The site on this putative GNAT family acetyltransferase from Kribbella posed a problem of mixed chemistry. Its surface, made mostly of strands, presented arginines alongside histidines, a glutamate and several hydrophobic side chains, so an antibody Fv had to accommodate charge, hydrogen bonding and nonpolar shape together. All structures and outcomes described here were computed, and none came from an assay.

Target sequence: MDNDDVTVADAPEHHRYEARDASGALMGIATYRRTSDHITFLHTETMPEFQGRGVAGKVARQSLEDARAAGIKVRPACPYYIQYFEKHPEYADLLEGVAS

Starting Fv: VH: EVQLQESGPSLVKPSQTLSLTCSVTGDLEAIPRLSWIRKFPGNKLEYMGYIRLSGGTGYHPSLKSRISITRDTSKNQYYLQLNSVTTEDTATYYCARDDLDYWGQGTSVTVSS VL: DIVLTQSPATLSVTPGDSVSLSCRASQSVRDFLHWYQQKSHESPRLLIKYADELESGIPSRFSGSGSGTDFTLSINSVETEDFGMYFCQQSKTDIATFGGGTKLEIK

Predicted starting complex, target first:
């Protein structure tokens, strides 16, 4: 299986982003708290059988692209997202409290 | 709709292992974290630890040497094991989901000889 | 370890009074501070999440404020069903901590 088998989608009923494989198996999540003008990412995890396949990075990328499209600022409260912003300065304009 | 219910012995002797079960109605994928909390006589709450959807655990530092939190996804159950109990472990034990927004009814445990 | 100190330990009031309960954190918890009510023989009930967000189904006489280290739970016009224990809880760290509680009792 390769990266084409990973689908990332928002699951608002569970307050999280989800990554799933072609069979629908849950590969990883990023939980969040959302208000009308910002989204706070609280926790990120990848299921053990899917470790090492870049799942968390795919979830982070999709969620930040969605936030940009919606005009919503981001509060990274979990270690993965904090580090993701450090490694990906192209998203720095999304940080809450940062003028762009 | 997710519901949580704790079960286990109400009396345990000192030095024994306390084993409790949290039974879940509903889909476990909907619970990214399951926590165990206890309330001592005198109304003090202590967060004991958690197990995440991925199976990762974290434990209160004072309990690390004797606590274990596990689950069986085929039975929709989570487990708390606390080894080498003393009378100071007498408490009401709760399981709670996610950000502690929903708690089970609690189960009272007395540690006494 | 983040210590939460609640004051007062006991608050005696008459129904209809308005009250404020304090929670102080030993270090900043940002807005990751939550308030719970626990009545006798019941499980804790979430009232306020993230310092000031009223949980669904909680009466509007409850409100929360504060950030960082100093937090307040306010009850405007206490009703007889409000008597019981109140706890603050921080979620900034993986291992949460609770305050020691405030007992709200009838005068």
């Amino acid at each position: 299986m390769d990266n084409d088998d990973v689908t990332v989608a928002d699951a608002p009923e569970h307050h999280r982003y989800e990554a799933r494989d072609a069979s629908g198996a849950l590969m990883g999540i990023a939980t969040y708290r959302r208000t009308s003008d910002h989204i706070t990412f609280l926790h990120t995890e990848t299921m053990p059988e899917f470790q090492g396949r870049g799942v968390a990075g795919k979830v982070a990328r999709q969620s930040l692209e969605d936030a940009r499209a919606a005009g919503i600022k981001v509060r990274p409260a979990c270690p993965y997202y904090i580090q993701y912003f450090e490694k990906h300065p192209e998203y720095a304009d999304l940080l809450e409290g940062v003028a762009s | 709709e997710v519901q949580l219910q704790e079960s286990g012995p109400s009396l345990v002797k000192p030095s024994q292992t306390l084993s409790l079960t949290c039974s879940v109605t509903g889909d476990l994928e909907a619970i990214p974290r399951l926590s165990w909390i206890r309330k001592f006589p005198g109304n003090k709450l202590e967060y004991m630890g958690y197990i995440r959807l991925s199976g990762g655990t974290g434990y209160h530092p004072s309990l690390k040497s004797r606590i274990s939190i596990t689950r069986d996804t085929s039975k929709n159950q989570y487990y708390l094991q606390l080894n080498s109990v003393t009378t100071e472990d007498t408490a009401t034990y709760y399981c709670a989901r996610d950000d502690l927004d929903y708690w089970g009814q609690g189960t009272s445990v007395t540690v006494s000889s | 370890d983040i210590v939460l100190t609640q004051s007062p330990a006991t608050l005696s009031v008459t129904p209809g009074d308005s009250v404020s309960l304090s929670c102080r954190a030993s270090q900043s918890v940002r807005d990751f501070l939550h308030w719970y009510q626990q009545k006798s023989h019941e499980s804790p009930r979430l009232l306020i999440k993230y310092a000031d967000e009223l949980e669904s189904g909680i009466p509007s006489r409850f409100s929360g404020s504060g950030s960082g280290t100093d937090f307040t739970l306010s009850i405007n016009s206490v009703e007889t069903e409000d008597f019981g224990m109140y706890f603050c809880q921080q979620s900034k760290t993986d291992i949460a901590t609770f305050g020691g509680g405030t007992k709200l009792e009838i005068k």

Residues are numbered sequentially along each chain; Fv residues carry VH or VL. In the starting model, CDR-H1 met target Arg16, Arg20, Leu26 and Thr31, CDR-H2 met target His43, Glu45 and Met47, and the VL loops met target Arg33 and Arg75. Each design was compared with the parent, the best sequence up to that point.

Design 1 combined VH Ser54 to Pro, VH Asp99 to Glu and VL Phe32 to Asn. VH Ser54 had made a backbone hydrogen bond to target Glu45 and rested against Met47. VH Asp99 had grazed target Leu42, and VL Phe32 both Leu42 and Ala77. The design ranked far lower, with no reliably modelled complex. Proline restricts the backbone and may have disturbed the bond to Glu45, but the edits could not be separated.

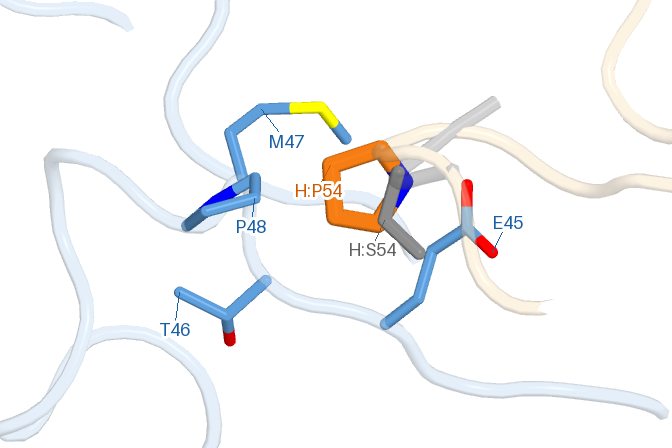
VH Ser54 to Pro, laid onto the parent's pose near target Glu45 and Met47, with the old side chain gray, the new one orange and target residues blue. Throughout, dashed lines are the polar contacts of just the one model drawn; the text goes by what most predictions agree on, which may be fewer bonds.

Design 2 carried VH Glu29 to Asp, VH Leu53 to Thr and VH Ser54 to Ile. VH Glu29 had formed a salt bridge with target Arg20 and a backbone hydrogen bond with Arg16, and touched Leu26; the other two had engaged target Glu45 and Met47. This was a much poorer predicted binder, and its placement was uncertain. A shorter acid or adjacent beta-branched residues in CDR-H2 could each have spoiled the fit.

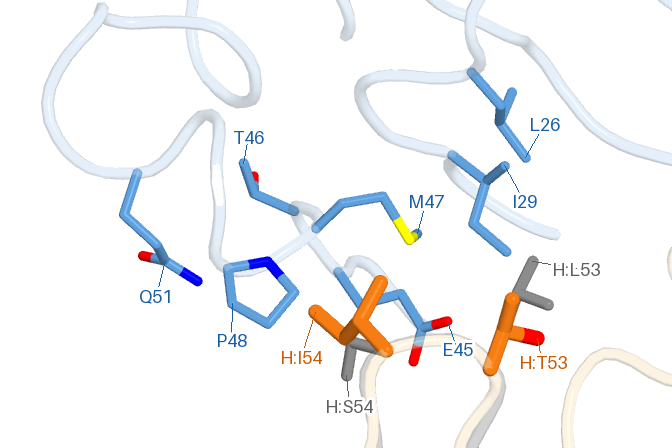
VH Leu53 to Thr and Ser54 to Ile, laid onto the parent's pose near target Leu26, Glu45 and Met47.

Design 3 changed VL Lys92 to Ser, at a CDR-L3 position with no persistent target contact. It ranked higher and became the parent. Serine also stayed clear of the target, so contacts did not explain the gain, although removing positive charge may have suited the arginine-rich site.

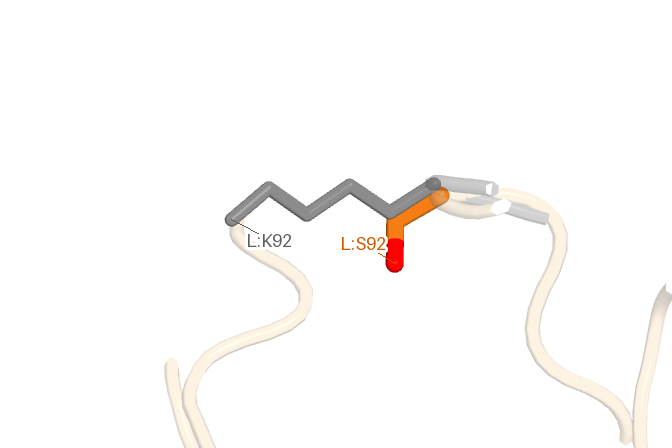
VL Lys92 to Ser, with no target residue close enough to draw.

In design 4 the edit was VH Leu53 to Val, where the leucine had leaned on target Met47. The modelled interface deteriorated sharply. Valine still touched Met47, and VL Tyr50 gained contact with target Leu42, so no lost contact accounted for the result. The shorter, beta-branched side chain probably filled the space less well.

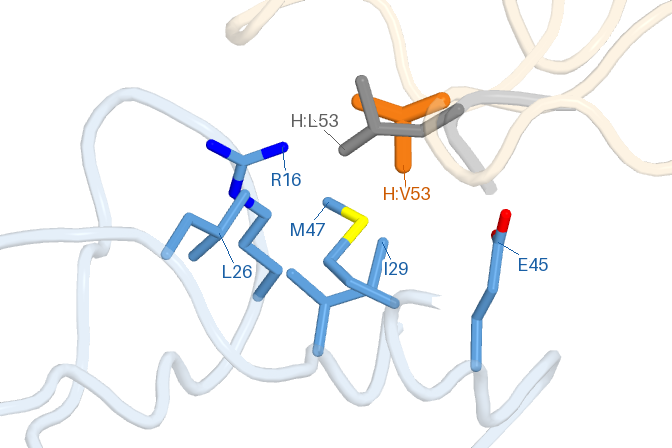
VH Leu53 to Val among target Leu26, Ile29 and Met47.

Design 5 tested VL Arg30 to Glu in CDR-L1, where the arginine had only brushed target Ala77. The edit was predicted to strengthen binding and was carried forward. Glutamate formed a salt bridge with target Arg75, so the reversal probably replaced an unfavorable pairing of like charges with an attraction.

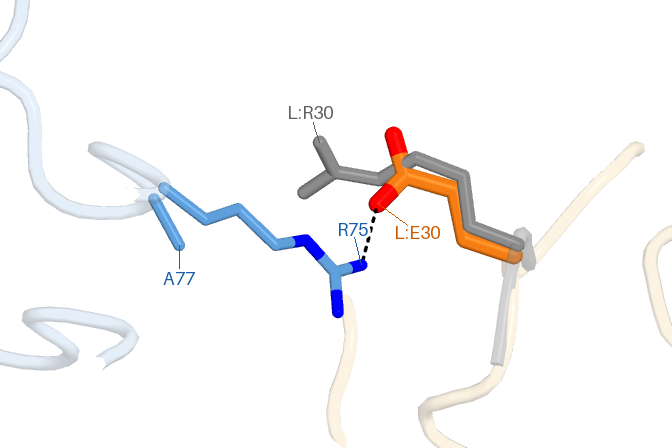
VL Arg30 to Glu beside target Arg75 and Ala77.

Design 6 brought together VH Glu29 to Asp, VH Leu53 to Val and VL Asp31 to Gly. The VH residues had engaged target Arg16, Arg20, Leu26 and Met47, while VL Asp31 had formed salt bridges with target Arg33 and Arg75. It ranked far lower and yielded no dependable binding geometry. The valine had already been costly alone, and removing the VL carboxylate may have added to the loss.

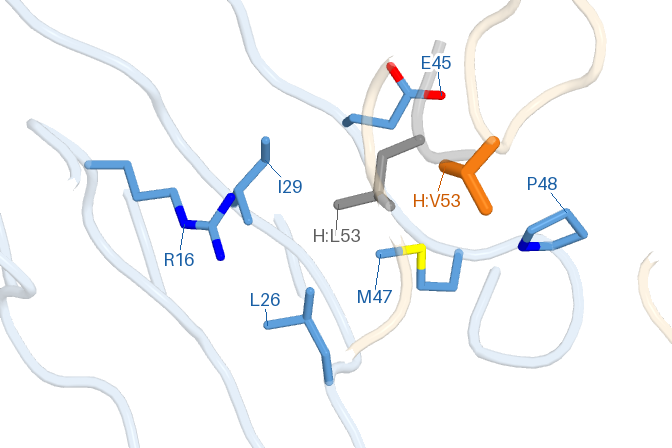
VH Leu53 to Val near target Leu26, Ile29 and Met47.

Design 7 made the edit VH Arg33 to Lys, at a residue with no lasting hold on the target. Predicted binding was essentially unchanged, and the parent was retained. Lysine kept the charge and likewise made no regular contact, suggesting that the guanidinium group was dispensable.

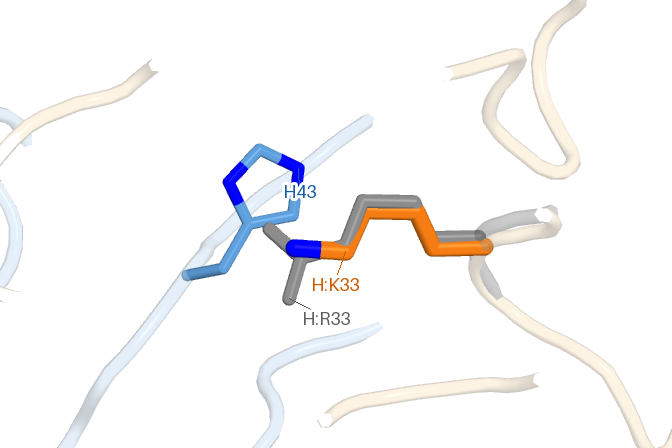
VH Arg33 to Lys near target His43.

Design 8 introduced VH Glu29 to Tyr, replacing the residue that met target Arg16, Arg20 and Leu26. The edit was expected to hurt greatly. Tyrosine lay against target His14 instead, while VH Leu53 picked up target Ile29 and VH Ser54 lost Met47. The new ring contact apparently could not compensate for the missing salt bridge and backbone hydrogen bond.

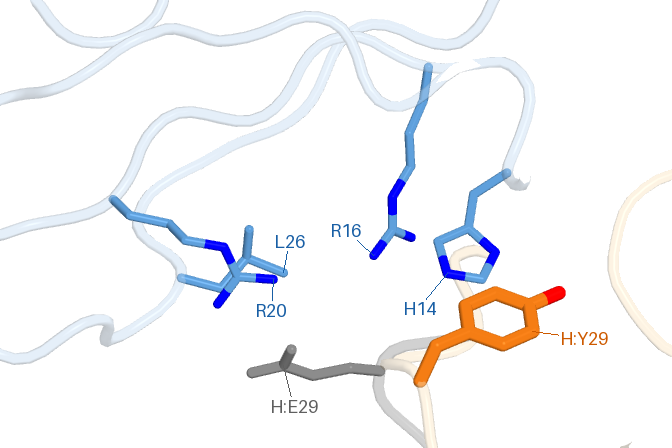
VH Glu29 to Tyr with target His14, Arg16, Arg20 and Leu26.

In design 9 the edit was VL Asp31 to Asn, at the acid that bridged target Arg33 and Arg75. The result was a far poorer predicted binder. Asparagine only skimmed those arginines. Because it is nearly the same size as aspartate, the loss pointed to the negative charge.

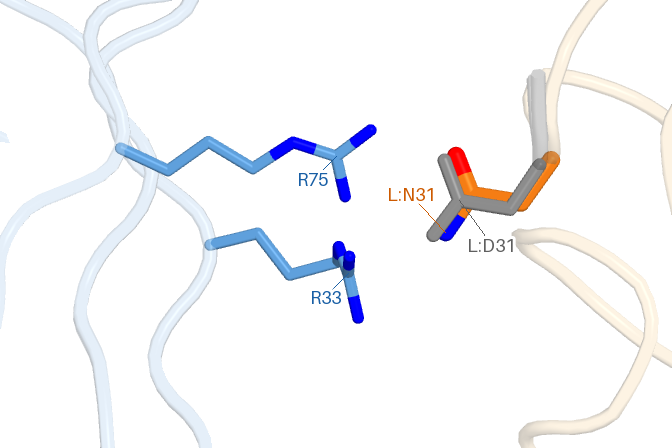
VL Asp31 to Asn beside target Arg33 and Arg75.

Design 10 changed the same partner of target Arg33 and Arg75 by the edit VL Asp31 to Glu. It ranked lower, though by less than the asparagine design. The salt bridges survived, so the extra methylene presumably imposed a less favorable geometry or more flexibility. Both charge and length seemed to matter here.

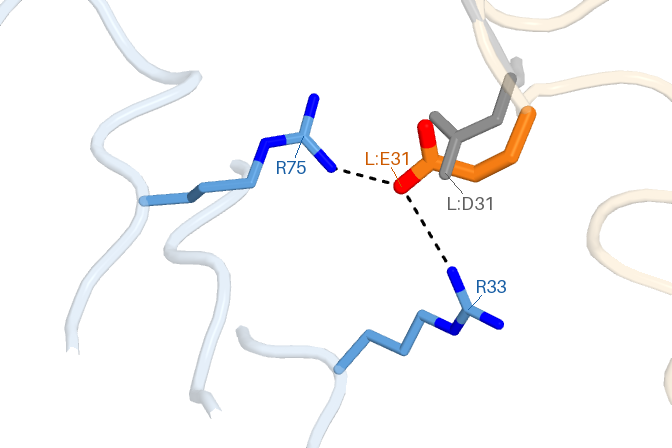
VL Asp31 to Glu beside target Arg33 and Arg75.

Design 11 combined VH Pro32 to Asp, VH Arg33 to Lys and VH Asp98 to Asn. Only the proline had consistently touched the target, at Thr31. The modelled interface improved, and this design became the parent. Aspartate kept the Thr31 contact and the other two positions remained unengaged, leaving the gain unexplained by contacts. Since the lysine edit had been neutral alone, one or both of the others probably contributed.

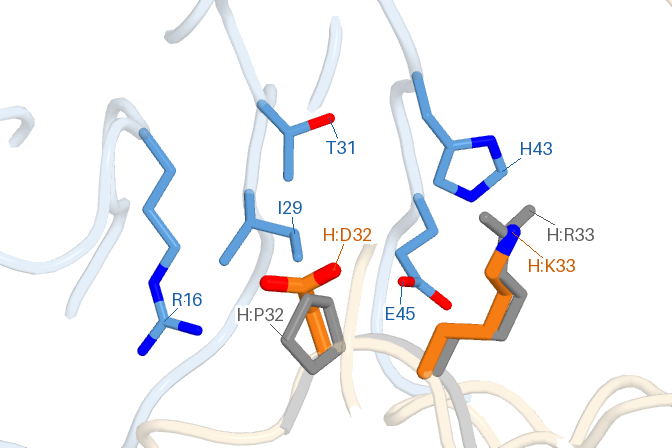
VH Pro32 to Asp and Arg33 to Lys near target Arg16, Thr31 and His43.

Design 12 tested VL Asp52 to Lys in CDR-L2, where the aspartate had made glancing contact with target Arg33. It ranked level with the parent and was not adopted. Lysine had no sustained target contact, and the tolerance of a charge reversal implied that this acid contributed little.

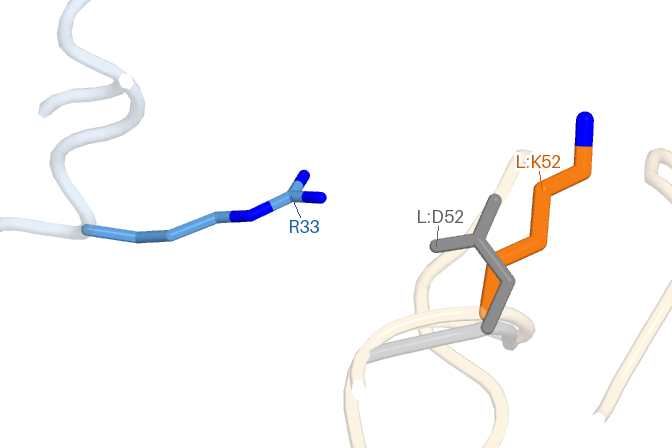
VL Asp52 to Lys near target Arg33.

In design 13 the edit was VL Asp94 to Lys, at a CDR-L3 residue that had not engaged the target. The modelled interface neither improved nor deteriorated, and the parent stood. Lysine was equally uninvolved. Together with design 12, this suggested that the placement of charges mattered more than net charge.

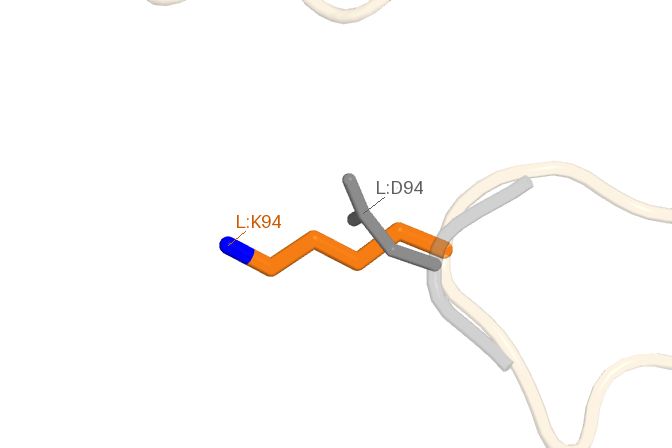
VL Asp94 to Lys, with no target residue within drawing range.

Design 14 carried VH Arg52 to Ile, VH Ser54 to Pro and VL Asp52 to Arg. VH Arg52 had hydrogen-bonded to target His43 and lain along Glu45, VH Ser54 had hydrogen-bonded to Glu45 and touched Met47, and VL Asp52 had grazed target Arg33. The combination was predicted to weaken binding severely, and no convincing complex emerged. Because VL position 52 had tolerated lysine, the loss of hydrogen-bonding groups in CDR-H2 was the likelier cause, although neither VH edit was isolated.

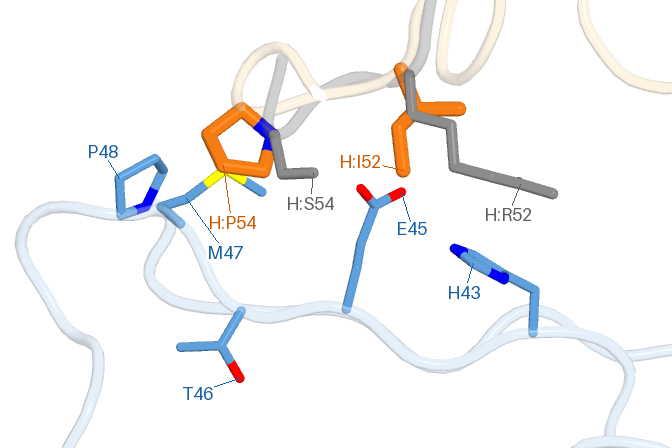
VH Arg52 to Ile and Ser54 to Pro, laid onto the parent's pose near target His43, Glu45 and Met47.

Design 15 changed VH Asp32 to Asn, where the aspartate had rested on target Thr31. It was a comparable predicted binder and did not replace the parent. Asparagine kept Thr31, reached target Ile29 and hydrogen-bonded to Arg16. These added contacts brought no evident benefit, and a negative charge appeared unnecessary at this position.

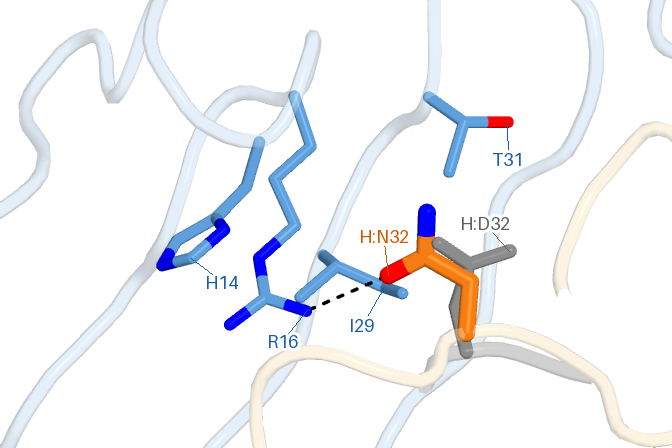
VH Asp32 to Asn with target Arg16, Ile29 and Thr31.

Design 16 combined VH Ser54 to Lys, VL Glu30 to Asp and VL Tyr50 to Trp. The old residues had contacted, respectively, target Glu45 and Met47, Arg75, and Arg33. The design ranked lower. Lysine kept the backbone bond to Glu45 but lost serine's additional hydrogen bond, and exchanged Met47 for Pro48. Aspartate no longer held Arg75, while tryptophan kept Arg33 and added Leu42. Elsewhere, VH Asp27 and VH Leu53 gained hydrogen bonds to target His14 and Glu45, but VH Glu29 lost Leu26 and VH Asp32 lost Thr31. The shortened acid was a plausible contributor, though no edit was tested alone.

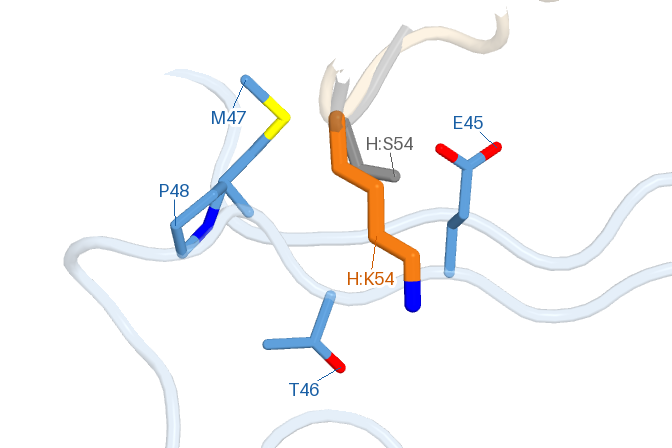
VH Ser54 to Lys near target Glu45, Met47 and Pro48.

The best design overall was design 11, a far better predicted binder than the starting Fv, with a confidently modelled interface. It carried VL Arg30 to Glu, VL Lys92 to Ser, VH Pro32 to Asp, VH Arg33 to Lys and VH Asp98 to Asn.

Final Fv: VH: EVQLQESGPSLVKPSQTLSLTCSVTGDLEAIDKLSWIRKFPGNKLEYMGYIRLSGGTGYHPSLKSRISITRDTSKNQYYLQLNSVTTEDTATYYCARNDLDYWGQGTSVTVSS VL: DIVLTQSPATLSVTPGDSVSLSCRASQSVEDFLHWYQQKSHESPRLLIKYADELESGIPSRFSGSGSGTDFTLSINSVETEDFGMYFCQQSSTDIATFGGGTKLEIK

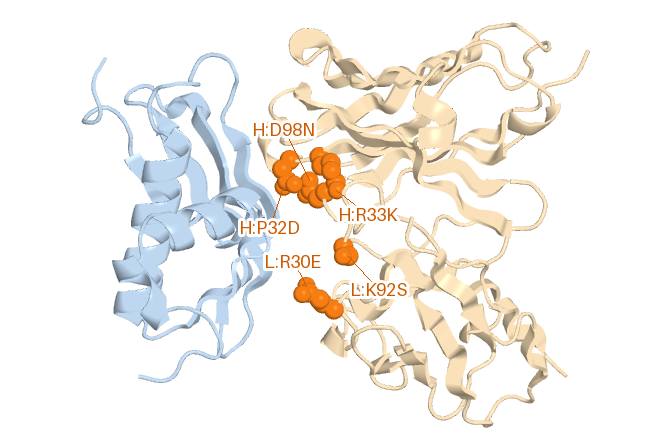
The final complex, with the target pale blue, the Fv pale orange and side chains that differ from the start as orange spheres.

For this target, the predictions favored acids placed directly against its arginines: VH Glu29 at Arg20, VL Glu30 at Arg75, and the short VL Asp31 at both Arg33 and Arg75. VL Glu53 and VL Tyr50 also met Arg33, though neither was varied alone. In CDR-H2 they favored leucine at VH position 53, against target Leu26 and Met47. Hydrogen-bonding VH Arg52 and Ser54 at target His43 and Glu45 also appeared worth keeping, on evidence from combined edits only. VH position 32 accepted either aspartate or asparagine, and VL position 92 did better with serine than lysine.

The predictions argued against neutralizing or lengthening VL Asp31, replacing VH Glu29 with tyrosine, shortening VH Leu53 to valine, or keeping arginine at VL position 30. More tentatively, they disfavored proline or isoleucine at VH position 54 and shortening of the glutamates that reached target Arg20 and Arg75.